How does an antibody grip a surface where carboxylates crowd around a patch of greasy side chains? The helices and loops of bacterial acyl carrier protein pose this problem. Covering the nonpolar patch tends to draw water away from its acidic neighbours, a cost that a binder must either repay or avoid. All structures and binding effects described here are predicted by computation, and none is measured in a laboratory.

The target sequence is: MNFEDVKKIIVDTLGCDEDKVTENASLTEDLEADSLDLVELHMALEDAIGTKIPDEVIAKLDTVGKVVAYLKENKVA

The starting antibody Fv is: VH: QVQLVQSGAEVKKPGSSVKVSCKASGYTFTDYYMHWVRQAPGQGLEWMGIINPKRGTTYYNQRFKGRVTITADESTSTAYMELSSLRSEDTAVYYCARQSYERYGFDYWGQGTLVTVSS VL: DIVMTQTPLSLSVTPGQPASISCRSSQSLRSKDGDNLVHWYLQKPGQSPQLLIYKASNRFSGVPDRFSGSGSGTDFTLKISRVEAEDVGVYYCMQTRRMPDTFGQGTKLEIK

Computed backbone of the complex, before any changes:
């Protein structure tokens, strides 16, 4: 998955401004995700890669760039 | 009417695990988030984690360092919280609590389950 | 983690008199929709917490109108216009703006 694929998922899930979705953007600070937004994003990311994301991993993916890097390495073909 | 009925009190030894159940009735189980919150004797409230019962997706308080597992069984409308590697400081009342997708806070709570960890 | 600080931690009130409880957060609780994601609970002796106020100022169903909430950003207040005997217990504020969800320390309200 590339940056643009992940950006679409984030915008669709969070309802945030597309122009704020940058590599270093914080999901909570810059994209203003609240607690429930993060649960819904976790679900949407798992749907996108076709596998579960361990809870200890998802908690560490706090920027868009970290999310993109993880999805690139873990997408089920 | 909405009800959350939890399993009974438990006494556990250090190093063991406990699994508390929370049976929901009076609403569509998969339409609401379920949270777990604990309260040590004479202390305040501590959030443990959340599950979306529709998909089983979870998010945990990292203070528990992977010792907590929250699951849900849609067929029985029951949520579960399992806490492993128990310590004496895990002695607390454990609550399940429901939250709507509209962010109305935790509107209904279970009656609480006392878990006592003693040597 | 967002720290929620309640004051006072203990409150003794004559029946019929007002009471006020403050909750201050270490970060803004305002969401992208403009809501303040802070909620107030009462835990009566021997009972589970019950929701009083959601999103800073909205009374939950069945909560008497003597309870009100106000504030924004980082400073929030719960007010009881006339305290009754059934209001005894511990009051908690809780934020749901950022995980982990966190509670204030609690404010114990007693009748004197």
């Amino acid at each position: 998955m590339n940056f643009e694929d992940v950006k679409k998922i984030i915008v669709d899930t969070l309802g945030c401004d597309e122009d704020k979705v940058t590599e270093n953007a914080s999901l909570t600070e810059d994209l203003e995700a609240d607690s429930l937004d993060l649960v819904e994003l976790h679900m949407a990311l798992e749907d996108a890669i076709g596998t579960k994301i361990p809870d200890e991993v998802i908690a560490k993916l706090d920027t868009v760039g970290k999310v993109v890097a993880y999805l690139k390495e873990n997408k089920v073909a | 009417q909405v009800q959350l009925v939890q399993s009974g009190a438990e006494v556990k030894k250090p190093g063991s695990s406990v699994k508390v159940s929370c049976k929901a009735s009076g609403y569509t189980f998969t339409d609401y988030y379920m949270h777990w919150v604990r309260q040590a004797p004479g202390q305040g409230l501590e959030w443990m984690g959340i599950i979306n019962p529709k998909r089983g997706t979870t998010y945990y308080n990292q203070r528990f360092k992977g010792r907590v597992t929250i699951t849900a069984d849609e067929s029985t409308s029951t949520a579960y919280m399992e806490l492993s590697s128990l310590r004496s400081e895990d002695t607390a009342v454990y609550y399940c609590a429901r939250q709507s997708y509209e962010r109305y806070g935790f509107d209904y709570w279970g009656q609480g389950t006392l878990v006592t960890v003693s040597s | 983690d967002i720290v929620m600080t309640q004051t006072p931690l203990s409150l003794s009130v004559t029946p019929g008199q007002p009471a006020s409880i403050s909750c201050r957060s270490s970060q803004s609780l305002r969401s992208k929709d403009g809501d303040n994601l802070v909620h107030w609970y009462l835990q009566k002796p021997g009972q589970s917490p019950q929701l009083l106020i959601y999103k800073a100022s909205n009374r939950f169903s069945g909560v008497p109108d003597r309870f009100s909430g106000s504030g924004s950003g980082t400073d929030f207040t719960l007010k009881i216009s006339r305290v009754e005997a059934e209001d005894v217990g511990v009051y908690y504020c809780m934020q749901t703006r950022r995980m982990p969800d966190t509670f204030g320390q609690g404010t114990k309200l007693e009748i004197k």

Numbering runs sequentially along each chain. Antibody residues are marked heavy or light, and all others belong to the target. Each step makes one edit to the template, the best design so far.

The first step changes light Arg97 to Ile in CDR-L3, where the arginine hydrogen bonds to the backbone of target Ala33. Checked in silico, the edit makes little difference, and the template stays. The isoleucine forms a backbone-to-backbone hydrogen bond with target Ser35. Such a bond needs no particular side chain, which may explain the tolerance.

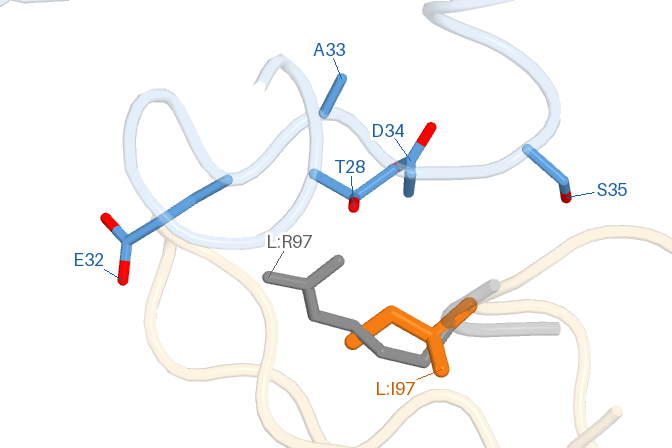
Light Arg97 to Ile, with the old side chain in gray, the new one in orange, and target residues including Ala33 and Ser35 in blue. Each close-up shows one of several predicted models, with close polar atoms joined by dashes; only those that persist from model to model count as bonds in the text.

In CDR-H2, the edit heavy Asn52 to Glu replaces an amide that hydrogen bonds to target Glu40. Predicted affinity stands above that of the template, and the edit is carried forward. The glutamate lies against target Met43. Nearby, heavy Tyr59 gains a hydrogen bond to target His42, while heavy Thr58 and Tyr60 let go of target Asp55. Longer reach and a resettled loop may outweigh the cost of bringing an acid to an acidic surface.

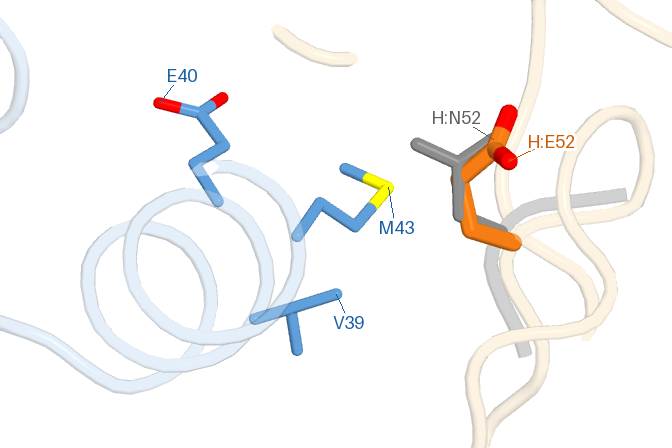
Heavy Asn52 to Glu, beside target Val39, Glu40 and Met43.

The next step changes heavy Arg55 to Gly in the same loop. The arginine covers target Met43 and forms salt bridges with Glu46 and Asp47; it also makes a backbone hydrogen bond to target Lys52, whose like charge lies close. With glycine in place, modelled binding falls. Only the backbone bond survives, though heavy Tyr60 gains one to target Asp55. Relief from repulsion apparently cannot repay the lost packing and charge pairing.

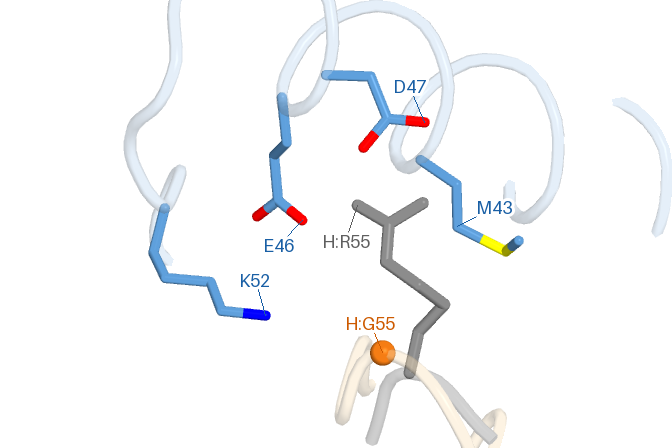
Heavy Arg55 to Gly, with target Met43, Glu46, Asp47 and Lys52.

Light Leu37 to Ile reshapes a CDR-L1 side chain that rests against target Asp34. The edit is expected to weaken the complex and is set aside. Isoleucine keeps no lasting contact with the target, although light Arg98 now touches target Thr28. Since the two side chains are isomers, shape is the likely cause: branching nearer the backbone changes where the methyl groups can reach.

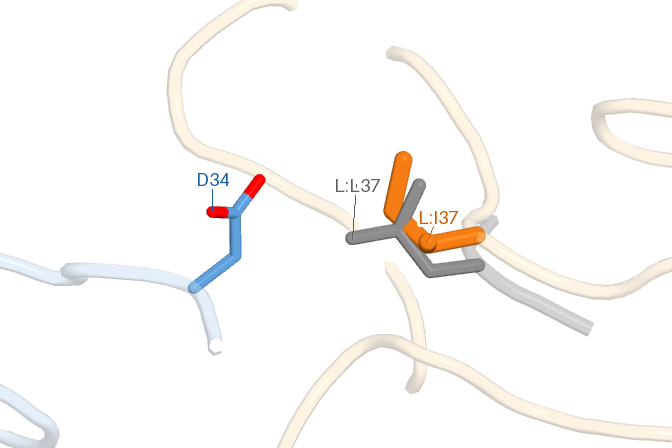
Light Leu37 to Ile, near target Asp34.

In CDR-H3, heavy Ser100 to Arg alters a residue that only grazes target Leu36. In silico this looks like a downgrade. The arginine likewise just brushes Leu36 and finds no acidic partner, while heavy Thr58 gains a hydrogen bond to target Asp55. These contacts do not explain the decline.

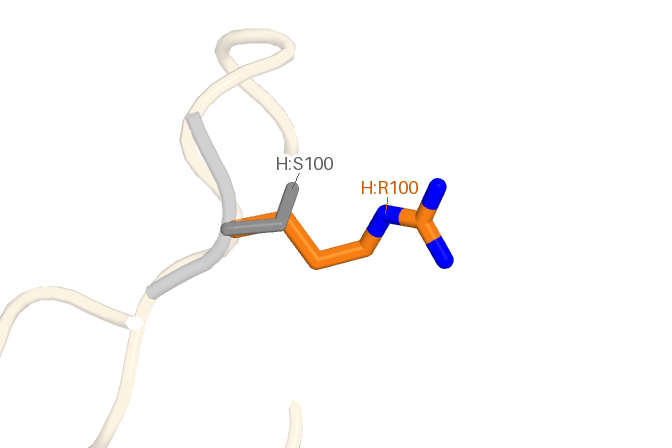
Heavy Ser100 to Arg, with no target residue near enough to be drawn.

Heavy Tyr33 to Trp enlarges a CDR-H1 ring that lies on target Leu36 and Val39 and hydrogen bonds to Glu40. Computed affinity stands below that of the template. Tryptophan touches the same residues but loses the hydrogen bond. Heavy Tyr59 also leaves target His42, while light Met99 reaches target Val39. The indole probably covers the carboxylate without satisfying it as the hydroxyl does.

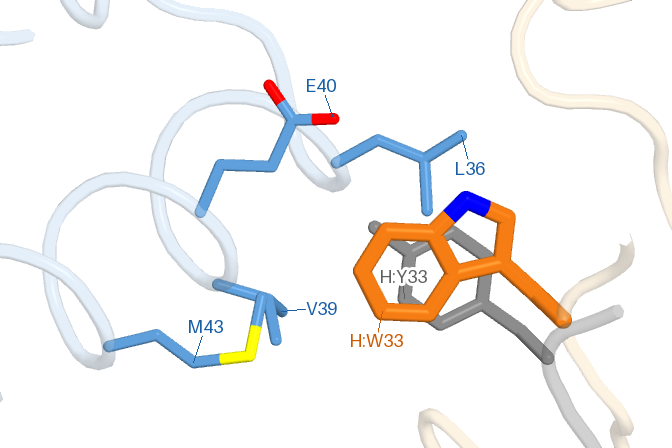
Heavy Tyr33 to Trp, among target Leu36, Val39, Glu40 and Met43.

Heavy Arg55 to Thr returns to the residue that spans target Met43, Glu46, Asp47 and Lys52. With threonine in place, predicted binding falls, so the arginine stays. Threonine retains only the packing against Met43. Taken with the glycine variant, this suggests that nonpolar contact alone is insufficient here and that the salt bridges matter.

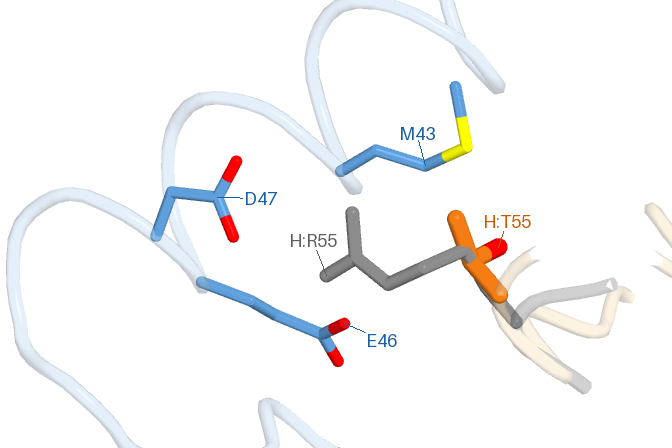
Heavy Arg55 to Thr, with target Met43, Glu46 and Asp47.

Heavy Gln99 to Leu puts a hydrocarbon where a CDR-H3 amide meets target Leu36. A weaker complex is expected, and the edit is dropped. Leucine still meets Leu36, and heavy Tyr60 adds contact with target Asp55, so the interface offers no clear explanation. The amide may help organize the antibody's own loops.

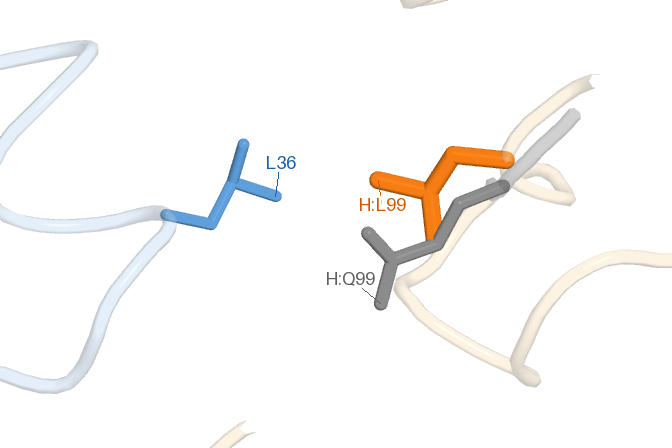
Heavy Gln99 to Leu, beside target Leu36.

Light Leu37 to Trp brings a broad ring to the position that touches target Asp34. Checked by computation, it looks like a severe downgrade. No reliable bound arrangement emerges, so new contacts cannot be assigned. One plausible reading is that the indole is too large for the space leucine occupies.

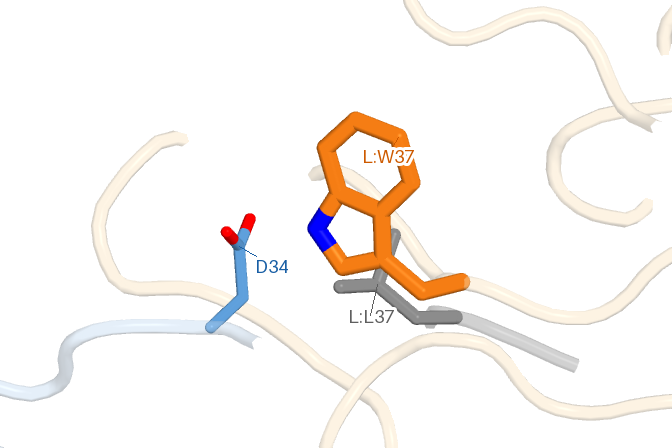
Light Leu37 to Trp, shown with target Asp34.

Also in CDR-L1, light Lys32 to Thr replaces a side chain that runs along target Glu32 and forms a salt bridge with Asp37. Predicted affinity stands far below that of the template. The modelling cannot place this variant on the target with confidence. A short, neutral threonine presumably supplies neither the reach nor the charge that these acids call for.

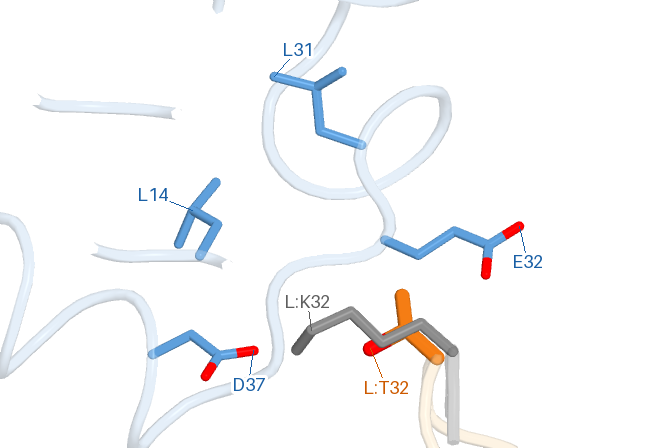
Light Lys32 to Thr, with target Leu14, Leu31, Glu32 and Asp37.

Light Leu37 to Phe sets a different aromatic group at the contact with target Asp34. With phenylalanine in place, computed binding falls steeply, and the geometry of the complex is uncertain. Both rings fare much worse than leucine, and even its isomer falls short, which points to a space selective for both size and shape.

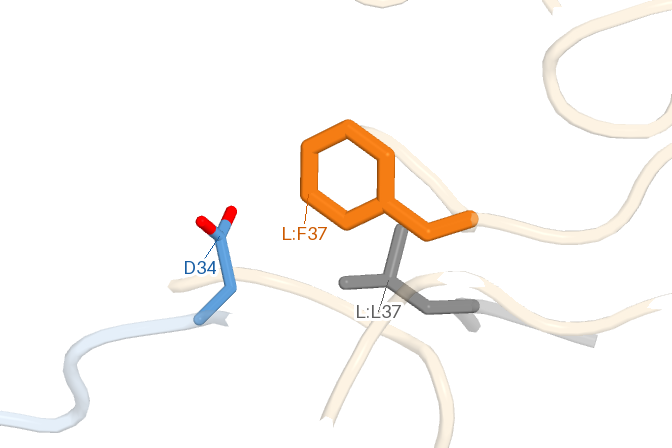
Light Leu37 to Phe, shown with target Asp34.

Heavy Gln99 to Met exchanges the amide against target Leu36 for a flexible thioether. This edit is expected to weaken the complex greatly, and it yields no trustworthy structure to inspect. Leucine and methionine both remove glutamine's hydrogen-bonding groups, consistent with a structural role for the amide, though why methionine costs more is unclear.

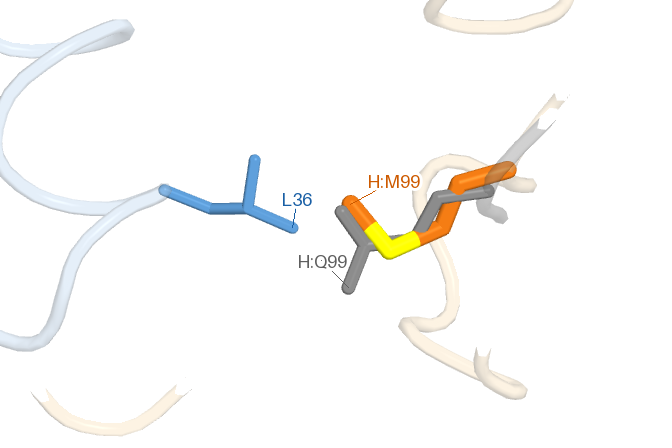
Heavy Gln99 to Met, shown with target Leu36.

In CDR-L3, light Arg98 to His replaces the salt-bridge partner of target Glu29. In silico the exchange looks about even, and the template is unchanged. Histidine only skims target Glu29 and Ser35. Heavy Thr58 takes over from heavy Tyr59 at target His42, heavy Tyr60 meets target Asp55, and heavy Tyr33 slips off target Val39. The salt bridge seems dispensable, or else these shifts offset its loss.

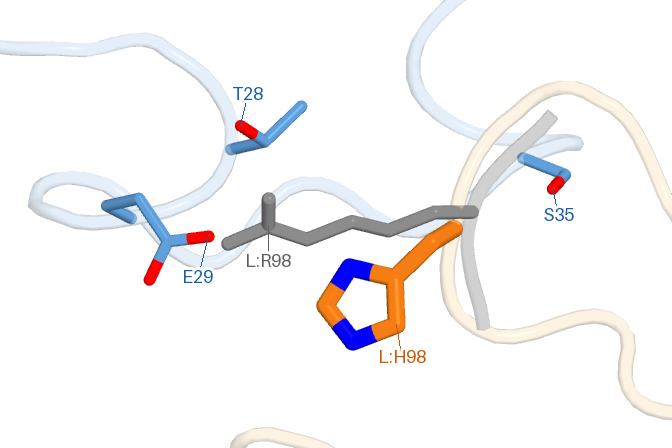
Light Arg98 to His, near target Thr28, Glu29 and Ser35.

Light Met99 to Tyr changes the neighbouring residue, which leans on target Ser35. Modelled affinity comes out below the template's. Tyrosine keeps that contact, adds a backbone hydrogen bond to Ser35 and reaches target Val39, while contacts also form elsewhere with target Thr28 and Asp55. However, heavy Tyr33 loses Val39 and heavy Tyr59 loses target His42. The new ring may gain its place at the heavy chain's expense.

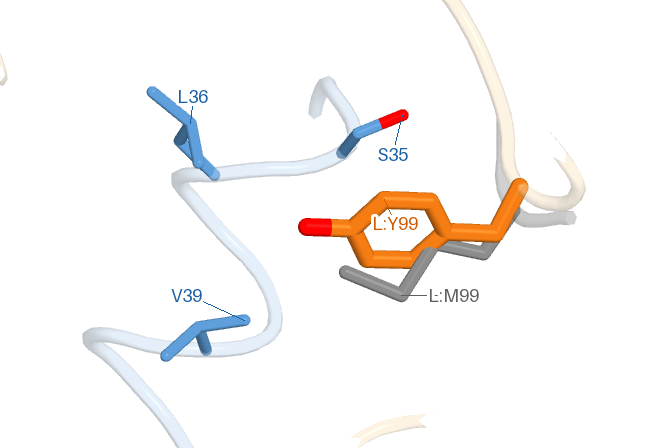
Light Met99 to Tyr, with target Ser35, Leu36 and Val39.

Light Arg98 to Tyr revisits the residue paired with target Glu29. With tyrosine in place, predicted binding rises, and this variant becomes the template. A hydrogen bond to Glu29 replaces the salt bridge, and the backbones of light Thr96 and target Ser35 link up. Heavy Thr58, Tyr59 and Tyr60 shift much as they do with histidine. The advantage may therefore lie in tyrosine's firmer hold on Glu29 and a better-seated CDR-L3.

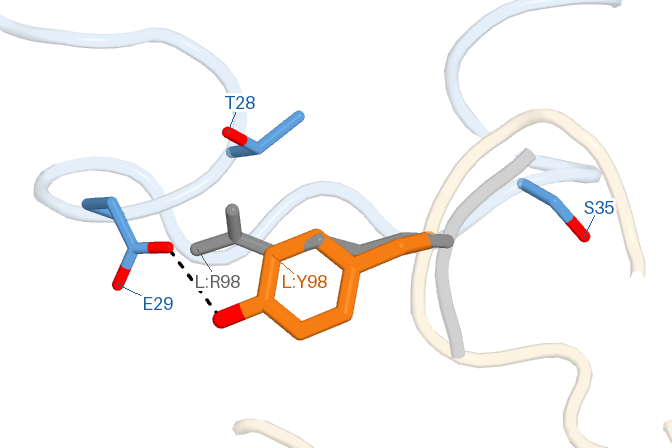
Light Arg98 to Tyr, near target Thr28, Glu29 and Ser35.

Light Asp101 to Leu replaces a CDR-L3 carboxylate that hydrogen bonds to target Ser35. The edit is expected to strengthen the complex and joins the template. Leucine scarcely reaches Ser35, the backbone link from light Thr96 lapses, and heavy Tyr59 eases away from target Leu38 and Val39. The contacts do not account for the gain. Removing a negative charge near an acidic target may reduce repulsion and the cost of shedding water.

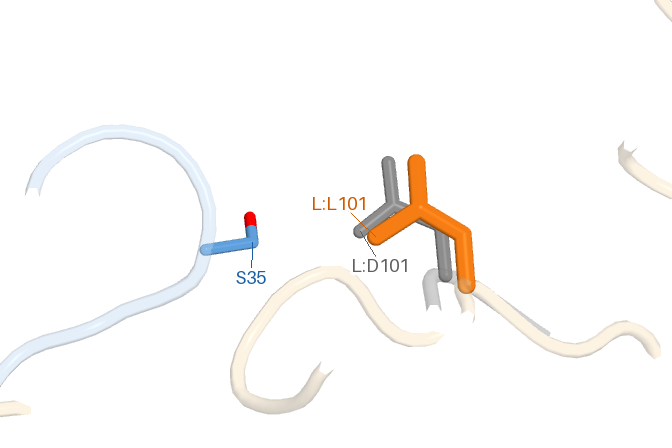
Light Asp101 to Leu, beside target Ser35.

Heavy Arg103 to Trp changes a CDR-H3 residue that forms salt bridges with target Asp34 and Asp37 while lying across Leu36. Computation marks this as a downgrade, and the arginine is retained. Tryptophan holds no stable contact with the target, and heavy Gln99 loses Leu36 as well. Arginine probably suits the spot because it offers methylenes to the leucine and a charged tip to the acids.

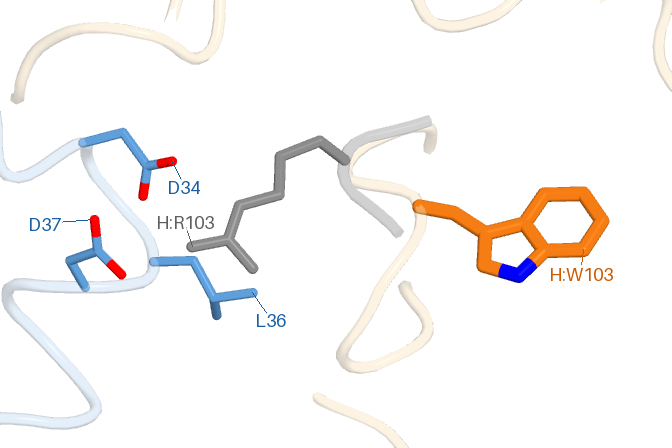
Heavy Arg103 to Trp, with target Asp34, Leu36 and Asp37.

Heavy Tyr59 to Ile alters a CDR-H2 residue now in only glancing contact with target Leu38, Val39, Asp55, Ile58 and Ala59. Predicted affinity stands about level with that of the template, which is kept. Isoleucine settles against Leu38 and Val39, and heavy Gln62 gains a hydrogen bond to target Asp55. Closer local packing may simply balance the loss of the ring's broader, lighter touch.

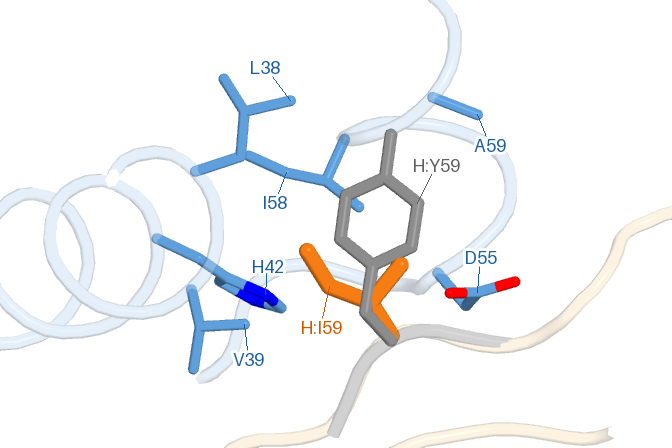
Heavy Tyr59 to Ile, among target Leu38, Val39, His42, Asp55, Ile58 and Ala59.

The best design of the series carries heavy Asn52 to Glu, light Arg98 to Tyr and light Asp101 to Leu. It is predicted to bind far better than the start, and its interface is modelled with confidence.

Its sequence is: VH: QVQLVQSGAEVKKPGSSVKVSCKASGYTFTDYYMHWVRQAPGQGLEWMGIIEPKRGTTYYNQRFKGRVTITADESTSTAYMELSSLRSEDTAVYYCARQSYERYGFDYWGQGTLVTVSS VL: DIVMTQTPLSLSVTPGQPASISCRSSQSLRSKDGDNLVHWYLQKPGQSPQLLIYKASNRFSGVPDRFSGSGSGTDFTLKISRVEAEDVGVYYCMQTRYMPLTFGQGTKLEIK

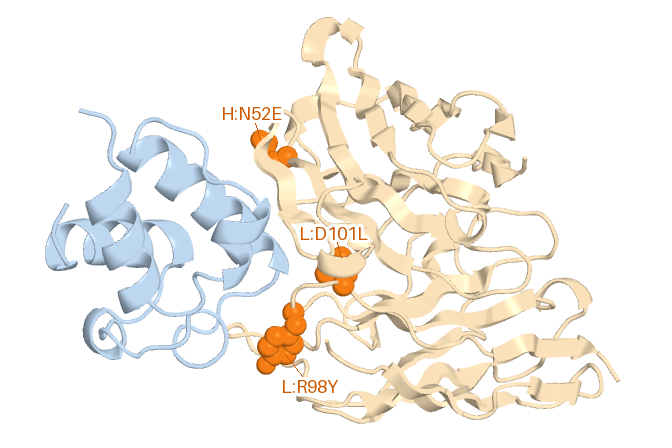
The whole final complex, with the target in pale blue, the antibody in pale orange, and the side chains that differ from the start as orange spheres.

Against this target, the predictions favor long, positive side chains placed where they meet particular acids: light Lys32 at target Asp37, heavy Arg103 at target Asp34 and Asp37, and heavy Arg55 at target Asp47. Charge alone is a poor guide. An unpaired arginine at heavy 100 is disfavored, a hydrogen-bonding tyrosine outranks arginine at light 98, and glutamate is preferred to asparagine at heavy 52, even though leucine is preferred to aspartate at light 101.

Over the nonpolar patch of target Leu36, Val39 and Met43, the predictions favor side chains that combine packing with a polar group, notably heavy Tyr33, Gln99 and Glu52. Light 37 does best with leucine, and light 99 with methionine over tyrosine, whereas light 97 and heavy 59 tolerate isoleucine. The changes to avoid are removing the cations that face target Asp34, Asp37 and Asp47, making heavy 99 nonpolar, and putting larger rings at heavy 33, light 37 or light 99.